The binder covers a surface of shikimate kinase from Flavobacteriales made of two helical patches and the loops near them. Both patches mix aromatic and aliphatic side chains with polar ones, and each contributes an arginine. The binder is a 78-residue minibinder with four helices, the first of which reaches both patches. All structures and binding effects described here are computed; none has been measured.

Target sequence: MNHKILHLNDRHIFLIGMMGSGKTTIGQLLAKKIMLPFIDTDALIEHSEGLSIQEIFSTKGEEYFRSLEVKCLENILNSKSGQIVACGGGLPIIAGVMEQMKRAGIVVFLASDPELAYNRIQAKSNRPLLGQIESFSQLYNSRFQTYKNANITCVANGTPDEVVLLVLNALTQFEF

Starting binder sequence: SKFMSPEFLLELLFELIEEPDSFEELMEWVKKMIKMAKEVGNKPAEKFWKKYYEKSKDLSDIDEAFDALFDLIMEYAQ

Backbone model:
């Protein structure tokens, strides 16, 4: 084995980033490679509520959904064993959450190019949203400033296997 | 104290783009959201989705419907 065995000592690994950054796919692959449980915060919320994320967003609103995210995180932080946690995109934005995650483990930002994220949205729409890119970038930038406070930033442009190797390398080199 | 910030609505837009395959499926989903928002007593959500439905129900193209949703979100952000 050409890389160091990773010793987390019950610390979690939190994957953060925008939709389309591959948090769930990368998290599942990473969990397999390092033999830790995988948790998706959105999936846990959907199970507990009996509703999809979109239904909760659309009907119960932001304050309610953010309270569910905080409760979900608190349950994860009460675990004595380290986990790979794919975080909903808004979870790190909640006041105090980034600091809580950093105290309990390593926060990894899976960074997508903002222009690539916008082009991915356009590709799913058969119509160009060209006049909207400036407004999109302004909304995106507020979250990006928070995501940049992660312990590690990994550019998530390659294949899932390539990105997992980048994350593993960064984790093995991350020391206090 | 809005229940739905522009950032939250943009997050929802990204989630929605990946799910419905047709305009008809999207409109049925919107009608469901109006009903559910009413049942839980979330009047701002009910009002938002009713407004979106009125703007989009006579379209026939899912891409136009998503353009209309984006435009409504940007209006709301002002």
């Amino acid at each position: 084995m050409n890389h160091k065995i990773l010793h987390l000592n019950d610390r979690h690994i939190f994957l953060i980033g925008m939709m389309g950054s591959g948090k769930t796919t990368i998290g599942q692959l990473l969990a397999k490679k390092i033999m830790l449980p995988f948790i998706d915060t959105d999936a846990l919320i959907e199970h507990s509520e009996g509703l999809s994320i979109q239904e909760i967003f659309s009907t119960k609103g932001e304050e309610y959904f953010r309270s569910l995210e905080v409760k979900c995180l608190e349950n994860i932080l009460n675990s004595k064993s380290g986990q790979i946690v794919a975080c909903g995109g808004g979870l790190p934005i909640i006041a105090g959450v980034m600091e809580q995650m950093k105290r309990a483990g390593i926060v990894v930002f899976l960074a997508s190019d903002p222009e690539l994220a916008y082009n991915r949205i356009q590709a799913k729409s058969n119509r160009p949203l060209l006049g909207q890119i400036e407004s999109f970038s302004q909304l995106y930038n507020s979250r990006f400033q928070t995501y940049k406070n992660a312990n590690i930033t990994c550019v998530a442009n390659g294949t899932p296997d390539e990105v997992v190797l980048l994350v593993l390398n960064a984790l093995t080199q991350f020391e206090f | 104290s809005k229940f739905m910030s522009p950032e939250f609505l943009l997050e929802l837009l990204f989630e929605l783009i990946e799910e419905p395959d047709s305009f008809e499926e999207l409109m049925e989903w919107v009608k469901k959201m109006i009903k559910m928002a009413k049942e839980v007593g979330n009047k701002p959500a009910e009002k938002f989705w009713k407004k979106y439905y009125e703007k989009s129900k006579d379209l026939s193209d899912i891409d136009e419907a998503f353009d209309a949703l984006f435009d409504l979100i940007m209006e709301y952000a002002q």

Each trial mutates the current lead, the best binder design so far, and is compared with it.

## Trial 1

The mutations are Glu11→Asp, Asp61→Val, Asp67→Ser and Phe70→Trp. Binder Glu11 touches target Phe57 and forms salt bridges with target Arg66 and Arg143, while binder Phe70 meets target Gln132. The two aspartates make little or no contact.

The variant is predicted to bind worse. Binder Trp70 reaches further target residues, including Tyr118 and Phe136, but binder Asp11 loses target Arg66 and Phe57. The shorter acid probably cannot span both arginines.

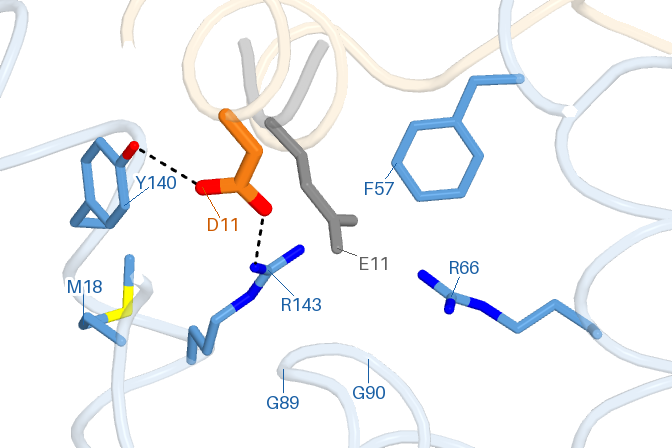
Glu11→Asp near target Phe57, Arg66 and Arg143, with the old side chain gray, the new one orange and target residues blue. In every panel, a dashed line is a polar contact in that particular model; the description keeps to bonds found in a majority of the models.

## Trial 2

Glu15→Asp comes with Asp67→Glu. Binder Glu15 rests against target Met19 and Gln54, close to the like charge of target Asp42. Binder Asp67 grazes the target loop around Arg127.

Predicted binding is worse. Binder Glu67 gains a salt bridge to target Arg127, but binder Asp15 loses target Met19, and the binder's unchanged Glu11 loses target Phe57 and Arg66. These losses may outweigh the new ion pair.

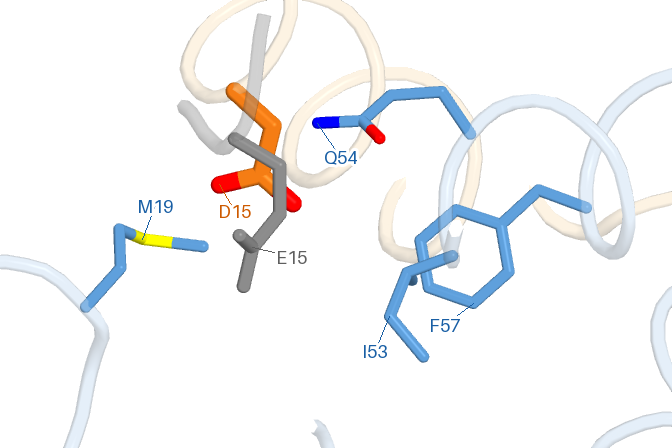
Glu15→Asp beside target Met19, Gln54 and Phe57.

## Trial 3

Glu7→Val and Phe14→Met both alter helix 1. Binder Glu7 touches target Leu139, and binder Phe14 sits among target Met19, Ile121 and Phe136.

This pair is predicted to bind worse. Binder Val7 adds contact with target Arg143, but binder Met14 misses target Phe136, and binder Glu11 again loses target Arg66. A flexible methionine may brace the helix less well than a ring.

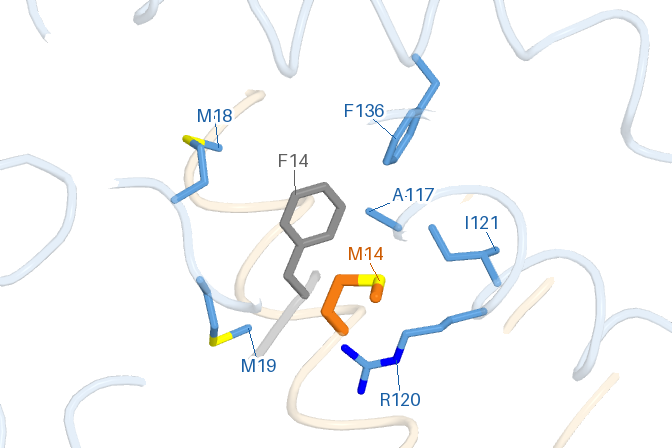
Phe14→Met among target Met19, Ile121 and Phe136.

## Trial 4

This trial combines Phe3→Lys and Leu12→Arg. Binder Phe3, in the opening loop, shares a backbone hydrogen bond with target Glu62. Binder Leu12 lies against target Gln54 and Phe57.

The design is predicted to bind far worse and cannot be placed reliably on the target. Putting a charge into the leucine's largely nonpolar contact is a plausible cause, though either mutation could be responsible.

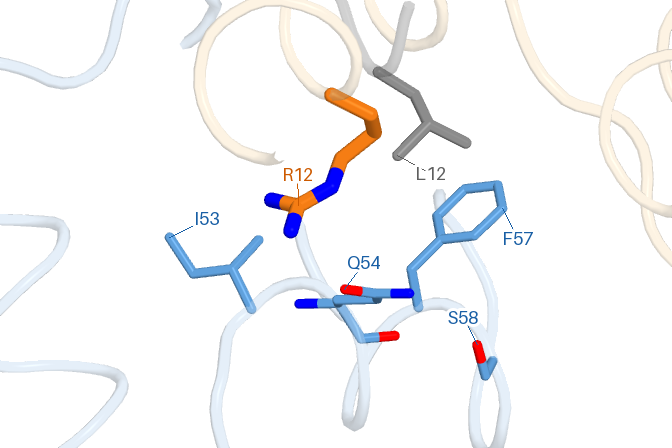
Leu12→Arg near target Gln54, Phe57 and Ser58.

## Trial 5

Phe3→Val is paired with Trp49→Leu. Binder Phe3 meets target Glu62 through its backbone. In helix 3, binder Trp49 leans on target Ser58 and hydrogen-bonds to that residue's backbone.

Binding is predicted to be far worse, with no dependable arrangement of the complex. Leucine lacks both the indole's hydrogen-bond donor and its broad face, which may contribute.

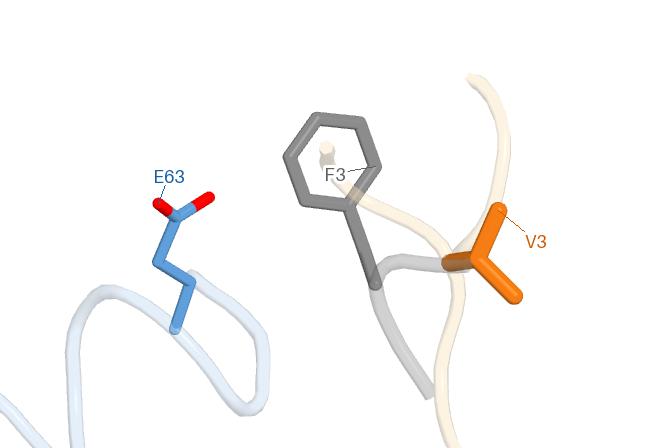
Phe3→Val with target Glu63, the variant overlaid on the earlier design's pose.

## Trial 6

Helix 1 receives Glu7→Asp, Glu15→Gly, Ile17→Met and Glu19→Lys. Binder Glu7 touches target Leu139, and binder Glu15 meets target Met19 and Gln54 near target Asp42. Binder Ile17 only brushes target Ile121 and Lys124, as binder Glu19 does target Gln54.

The variant is predicted to bind better and becomes the current lead, carrying all four mutations forward. Binder Met17 reaches target Gln122, binder Lys19 hydrogen-bonds to target Gln54, and binder Asp63 gains a salt bridge to target Arg127. Glycine makes little contact but removes the acid near target Asp42. Reduced repulsion and added contacts may both help, and no single mutation can take the credit.

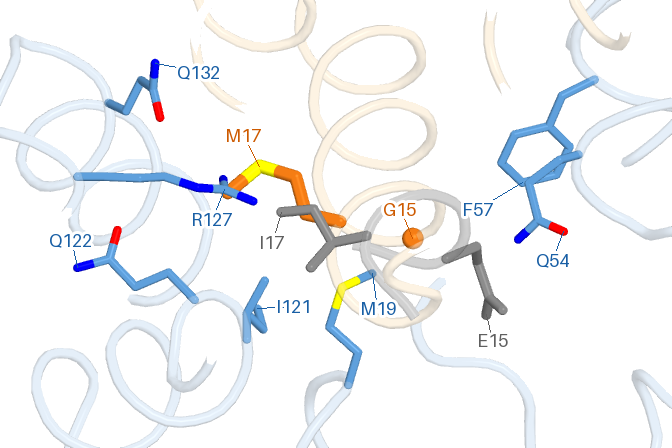
Ile17→Met and Glu15→Gly with target Met19, Gln54, Ile121 and Gln122.

## Trial 7

The mutations are Met17→Glu, Phe23→Pro, Asp63→Asn and Phe70→Tyr. Binder Met17 touches target Gln122, binder Asp63 pairs with target Arg127, and binder Phe70 meets target Gln132 and Ser135. Binder Phe23 has no lasting target contact.

The result is predicted to bind far worse, and its placement is uncertain. Asparagine cannot keep the salt bridge, and proline could disturb helix 2, but the effects cannot be separated.

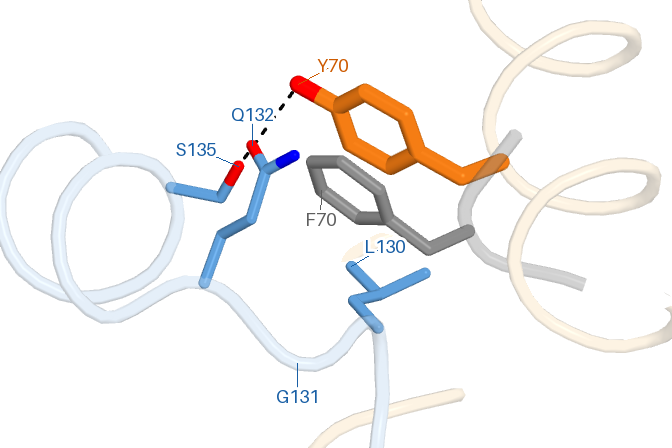
Phe70→Tyr near target Gly131, Gln132 and Ser135.

## Trial 8

Phe3→Ala and Phe70→Arg replace two rings. In the current lead, binder Phe3 skims the target around Ser58 and Gly61, while binder Phe70 rests on target Gln132 and Ser135.

Predicted binding is far worse. Binder Arg70 hydrogen-bonds to target Gln122 instead, and helix 1 loses contacts with target Phe57, Gly61 and Tyr118. New polar contacts apparently do not make up for the lost packing.

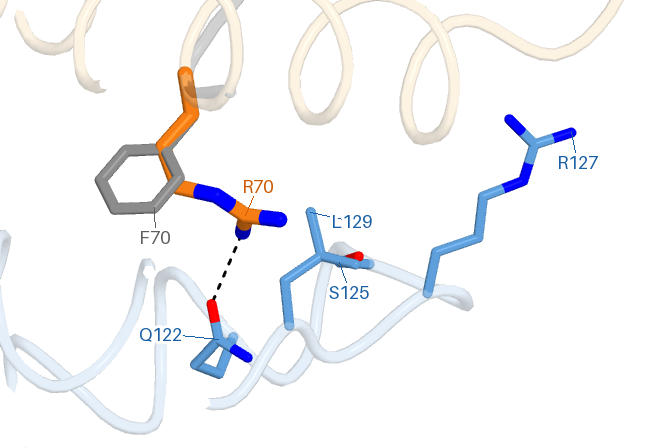
Phe70→Arg with target Gln122, Ser125 and Arg127, the old binder overlaid on the new pose.

## Trial 9

Phe8→Tyr accompanies Lys32→Gly. Binder Phe8 is surrounded by target Phe57, Gly61, Glu62, Phe65 and Arg66. Binder Lys32 forms a salt bridge with target Glu55.

This design is predicted to bind far worse, leaving no trustworthy contacts to read. The pocket may have no room for a hydroxyl, while glycine removes the charge and may loosen helix 2.

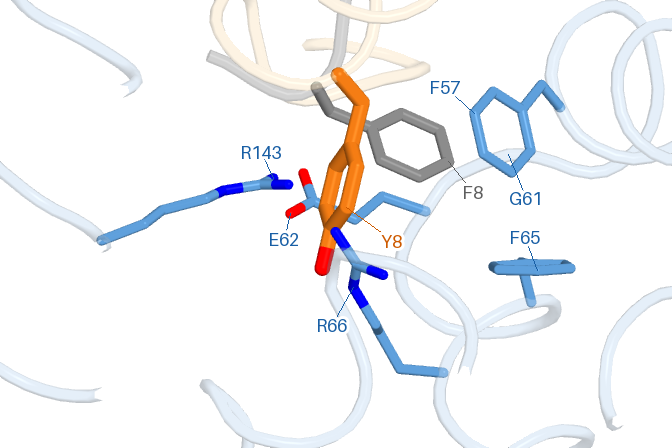
Phe8→Tyr among target Phe57, Phe65 and Arg66, the variant overlaid on the earlier design's pose.

## Trial 10

Here the mutations are Pro20→Tyr and Asp67→Met. Binder Pro20, in a loop, touches target Lys124, and binder Asp67 hydrogen-bonds to target Gln132.

The pair is predicted to bind worse. Binder Tyr20 finds no steady partner, while binder Met67 settles against target Ile121, Lys124, Ser125 and Leu129. The binder shifts: its Ser5 loses a hydrogen bond to target Glu62, and its Phe8 loses target Gly61 and Phe65. Gains on one patch seem to come at the other's expense.

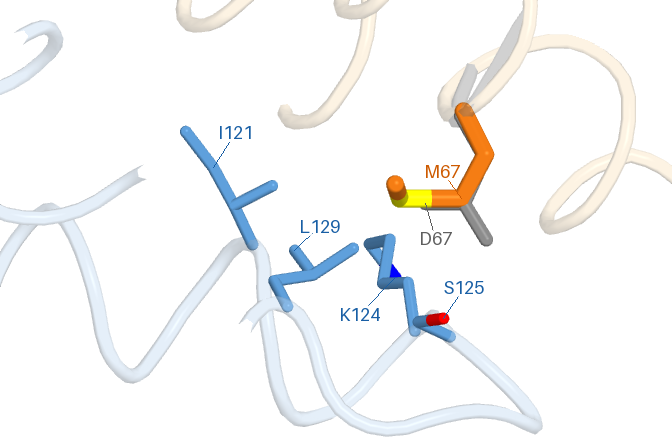
Asp67→Met with target Ile121, Lys124, Ser125 and Leu129, the old binder overlaid on the new pose.

## Trial 11

Met36→Lys is combined with Asp67→Asn. Binder Met36 lies against target Leu51 and Thr59, and binder Asp67 hydrogen-bonds to target Gln132.

The prediction is for worse binding. Asparagine preserves that hydrogen bond, but binder Lys36 loses target Leu51, and binder Trp29 loses target Glu55. Lysine probably suits the nonpolar leucine less well, although the lost charge at binder position 67 could also matter.

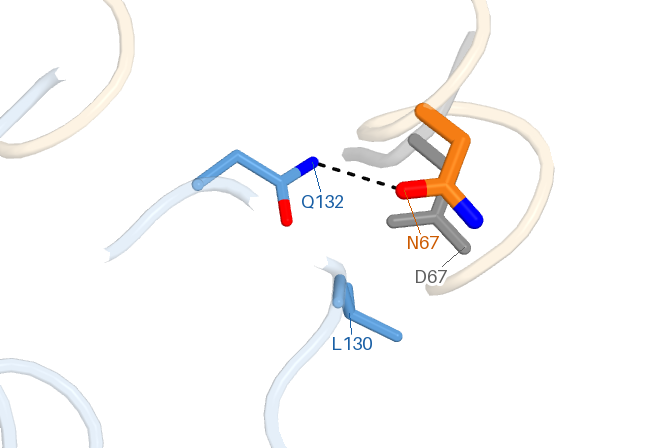
Asp67→Asn beside target Leu130 and Gln132.

## Trial 12

Phe8→His and Leu12→His alter neighboring turns of helix 1. Binder Phe8 fills the pocket lined by target Phe57 and Phe65, and binder Leu12 meets target Gln54 and Phe57.

The variant is predicted to bind far worse and has no well-defined position on the target. Polar imidazoles are probably poor substitutes at this hydrophobic contact.

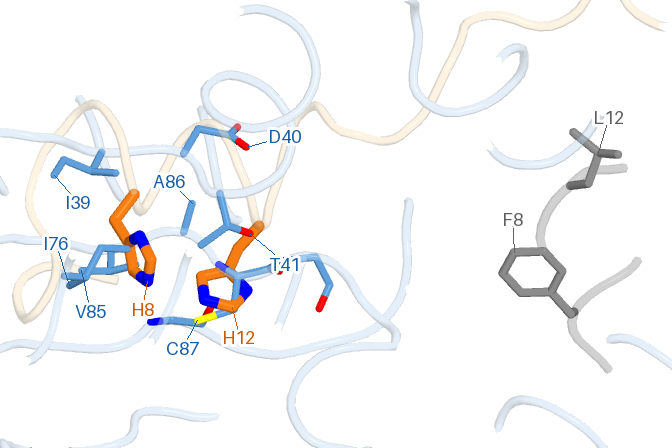
Phe8→His and Leu12→His with target Ile39, Asp40 and Thr41, the variant overlaid on the earlier design's pose.

## Trial 13

This trial makes Phe3→His, Met4→Gln, Met33→Lys and Met36→Tyr. Binder Met4 touches target Phe57 and Gly61, which binder Phe3 only grazes. Binder Met33 covers target Glu55 and Ser58, and binder Met36 covers target Leu51 and Thr59.

Together they give a design predicted to bind far worse, with no reliable binding geometry. Making all four side chains more polar may weaken packing around this target helix.

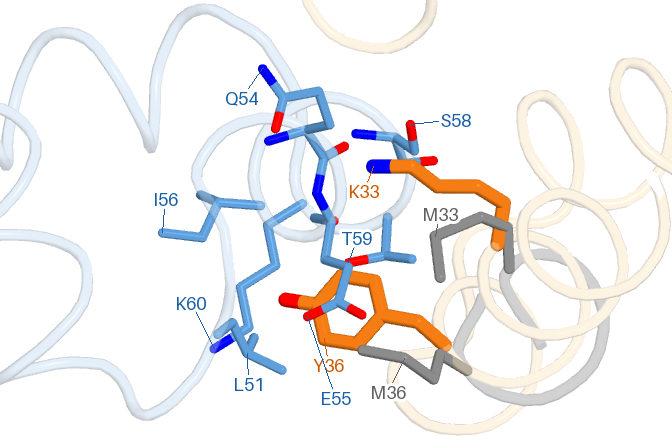
Met36→Tyr and Met33→Lys near target Leu51, Glu55 and Thr59, the variant overlaid on the earlier design's pose.

## Trial 14

Phe3→Trp comes with Val40→Leu. Binder Phe3 makes only glancing contact around target Ser58 and Gly61, and binder Val40, in helix 2, just reaches target Thr59.

This variant is predicted to bind better, and both mutations enter the current lead. Binder Trp3 rests on target Ser58 and Gly61, and binder Leu40 on target Thr59 and Lys60. Binder Glu18 and Lys19 also gain backbone hydrogen bonds with target Lys124. The larger hydrophobic side chains probably close gaps, though their separate shares are unknown.

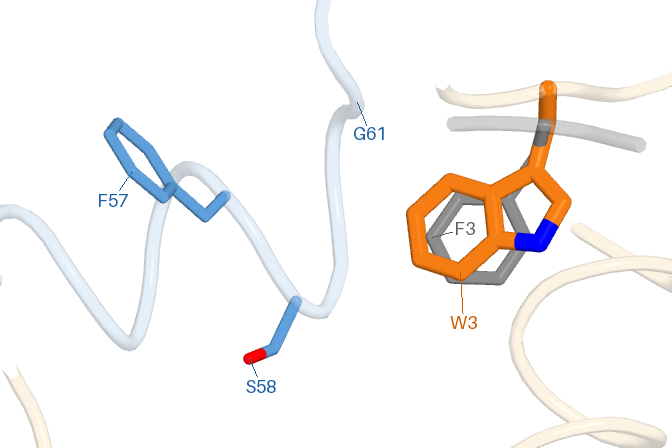
Phe3→Trp beside target Phe57, Ser58 and Gly61.

## Trial 15

The mutations are Phe8→Val, Leu16→Met, Glu18→Ala and Asn42→His. Binder Phe8 occupies its pocket, and binder Leu16 touches target Gln54. Binder Glu18 contacts target Ile121 and Lys124, and binder Asn42 hydrogen-bonds to the backbone of target Thr59.

Binding is predicted to be far worse. Binder Val8 retains only target Phe57 and Glu62, binder Leu12 loses target Phe57, and the hydrogen bonds to target Thr59 and Lys124 disappear. An underfilled pocket is likely one of several costs.

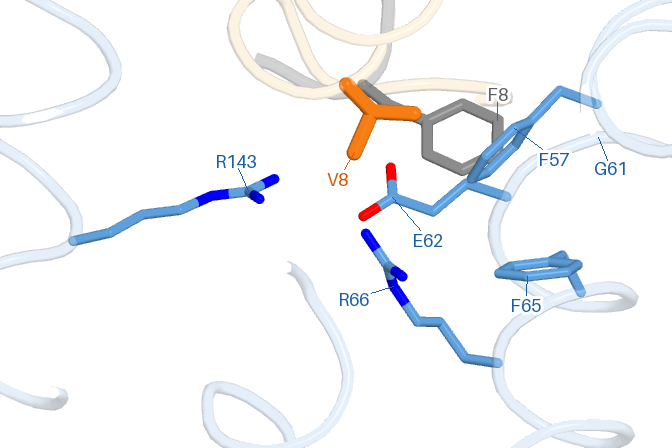
Phe8→Val among target Phe57, Gly61, Glu62, Phe65 and Arg66.

## Trial 16

Ala37→Thr is paired with Asp71→Asn. Binder Ala37, in helix 2, lightly brushes target Thr59. Binder Asp71, in helix 4, has no consistent target partner.

The design is predicted to bind better and, with both mutations, becomes the current lead. Binder Thr37 now sits against target Thr59, and binder Asp63 gains contact with target Ser125 and a hydrogen bond to the backbone of target Asn126. Threonine may fill a small gap. Binder Asn71 still lacks a partner, so contacts do not explain any part it plays.

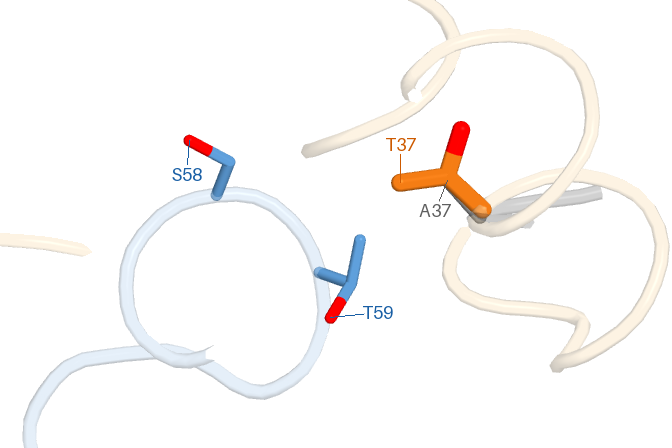
Ala37→Thr beside target Ser58 and Thr59.

## Trial 17

Helix 1 receives Leu10→Glu, Leu13→Ala, Leu16→Ala and Met17→Leu. Binder Leu10 touches target Ser135, binder Leu13 grazes target Gln132, and binder Leu16 meets target Gln54. Binder Met17 lies against target Tyr118 and Gln122.

The variant is predicted to bind far worse, and no convincing complex emerges. Adding a charge and trimming two leucines may erode the helix's hydrophobic surface, affecting the interface, the fold or both.

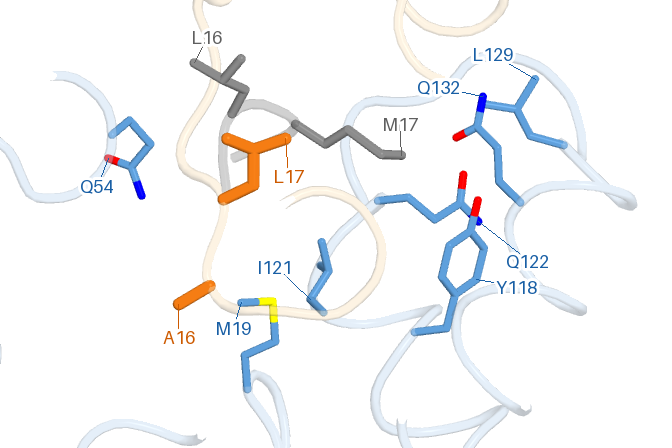
Met17→Leu and Leu16→Ala with target Gln54, Tyr118 and Gln122, the variant overlaid on the earlier design's pose.

## The final design and what the target favors

The best design is the one from trial 16, predicted to bind far better than the start and modelled with a confident interface. It carries Phe3→Trp, Glu7→Asp, Glu15→Gly, Ile17→Met, Glu19→Lys, Ala37→Thr, Val40→Leu and Asp71→Asn.

Final binder sequence: SKWMSPDFLLELLFGLMEKPDSFEELMEWVKKMIKMTKELGNKPAEKFWKKYYEKSKDLSDIDEAFDALFNLIMEYAQ

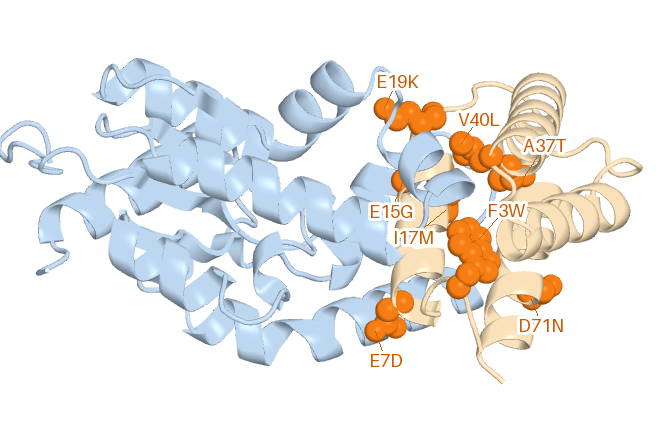
The final complex, with the target pale blue, the binder pale orange and side chains that differ from the start as orange spheres.

Every trial changes several residues, so preferences at single positions are inferences. Along binder helix 1, the predictions favor phenylalanine at position 8 for the pocket at target Phe57 and Phe65, leucine at 12 beside it, and phenylalanine at 14 against target Met19, Ile121 and Phe136. They also favor glutamate at binder position 11, long enough to bridge target Arg66 and Arg143, no acid at 15, and methionine at 17.

Around target Ser58 and Thr59, the predictions favor close, mostly nonpolar packing from binder Trp3, Met33, Met36, Thr37 and Leu40, with binder Asn42 and Trp49 hydrogen-bonding to the target backbone. On the other patch, they favor keeping binder Asp63 and Asp67 near target Arg127, and binder Phe70 against target Gln132.

The changes to avoid, by these predictions, are shrinking the main hydrophobic side chains, making them polar or charged, and gaining an outlying contact at the cost of those held by binder Phe8 and Glu11.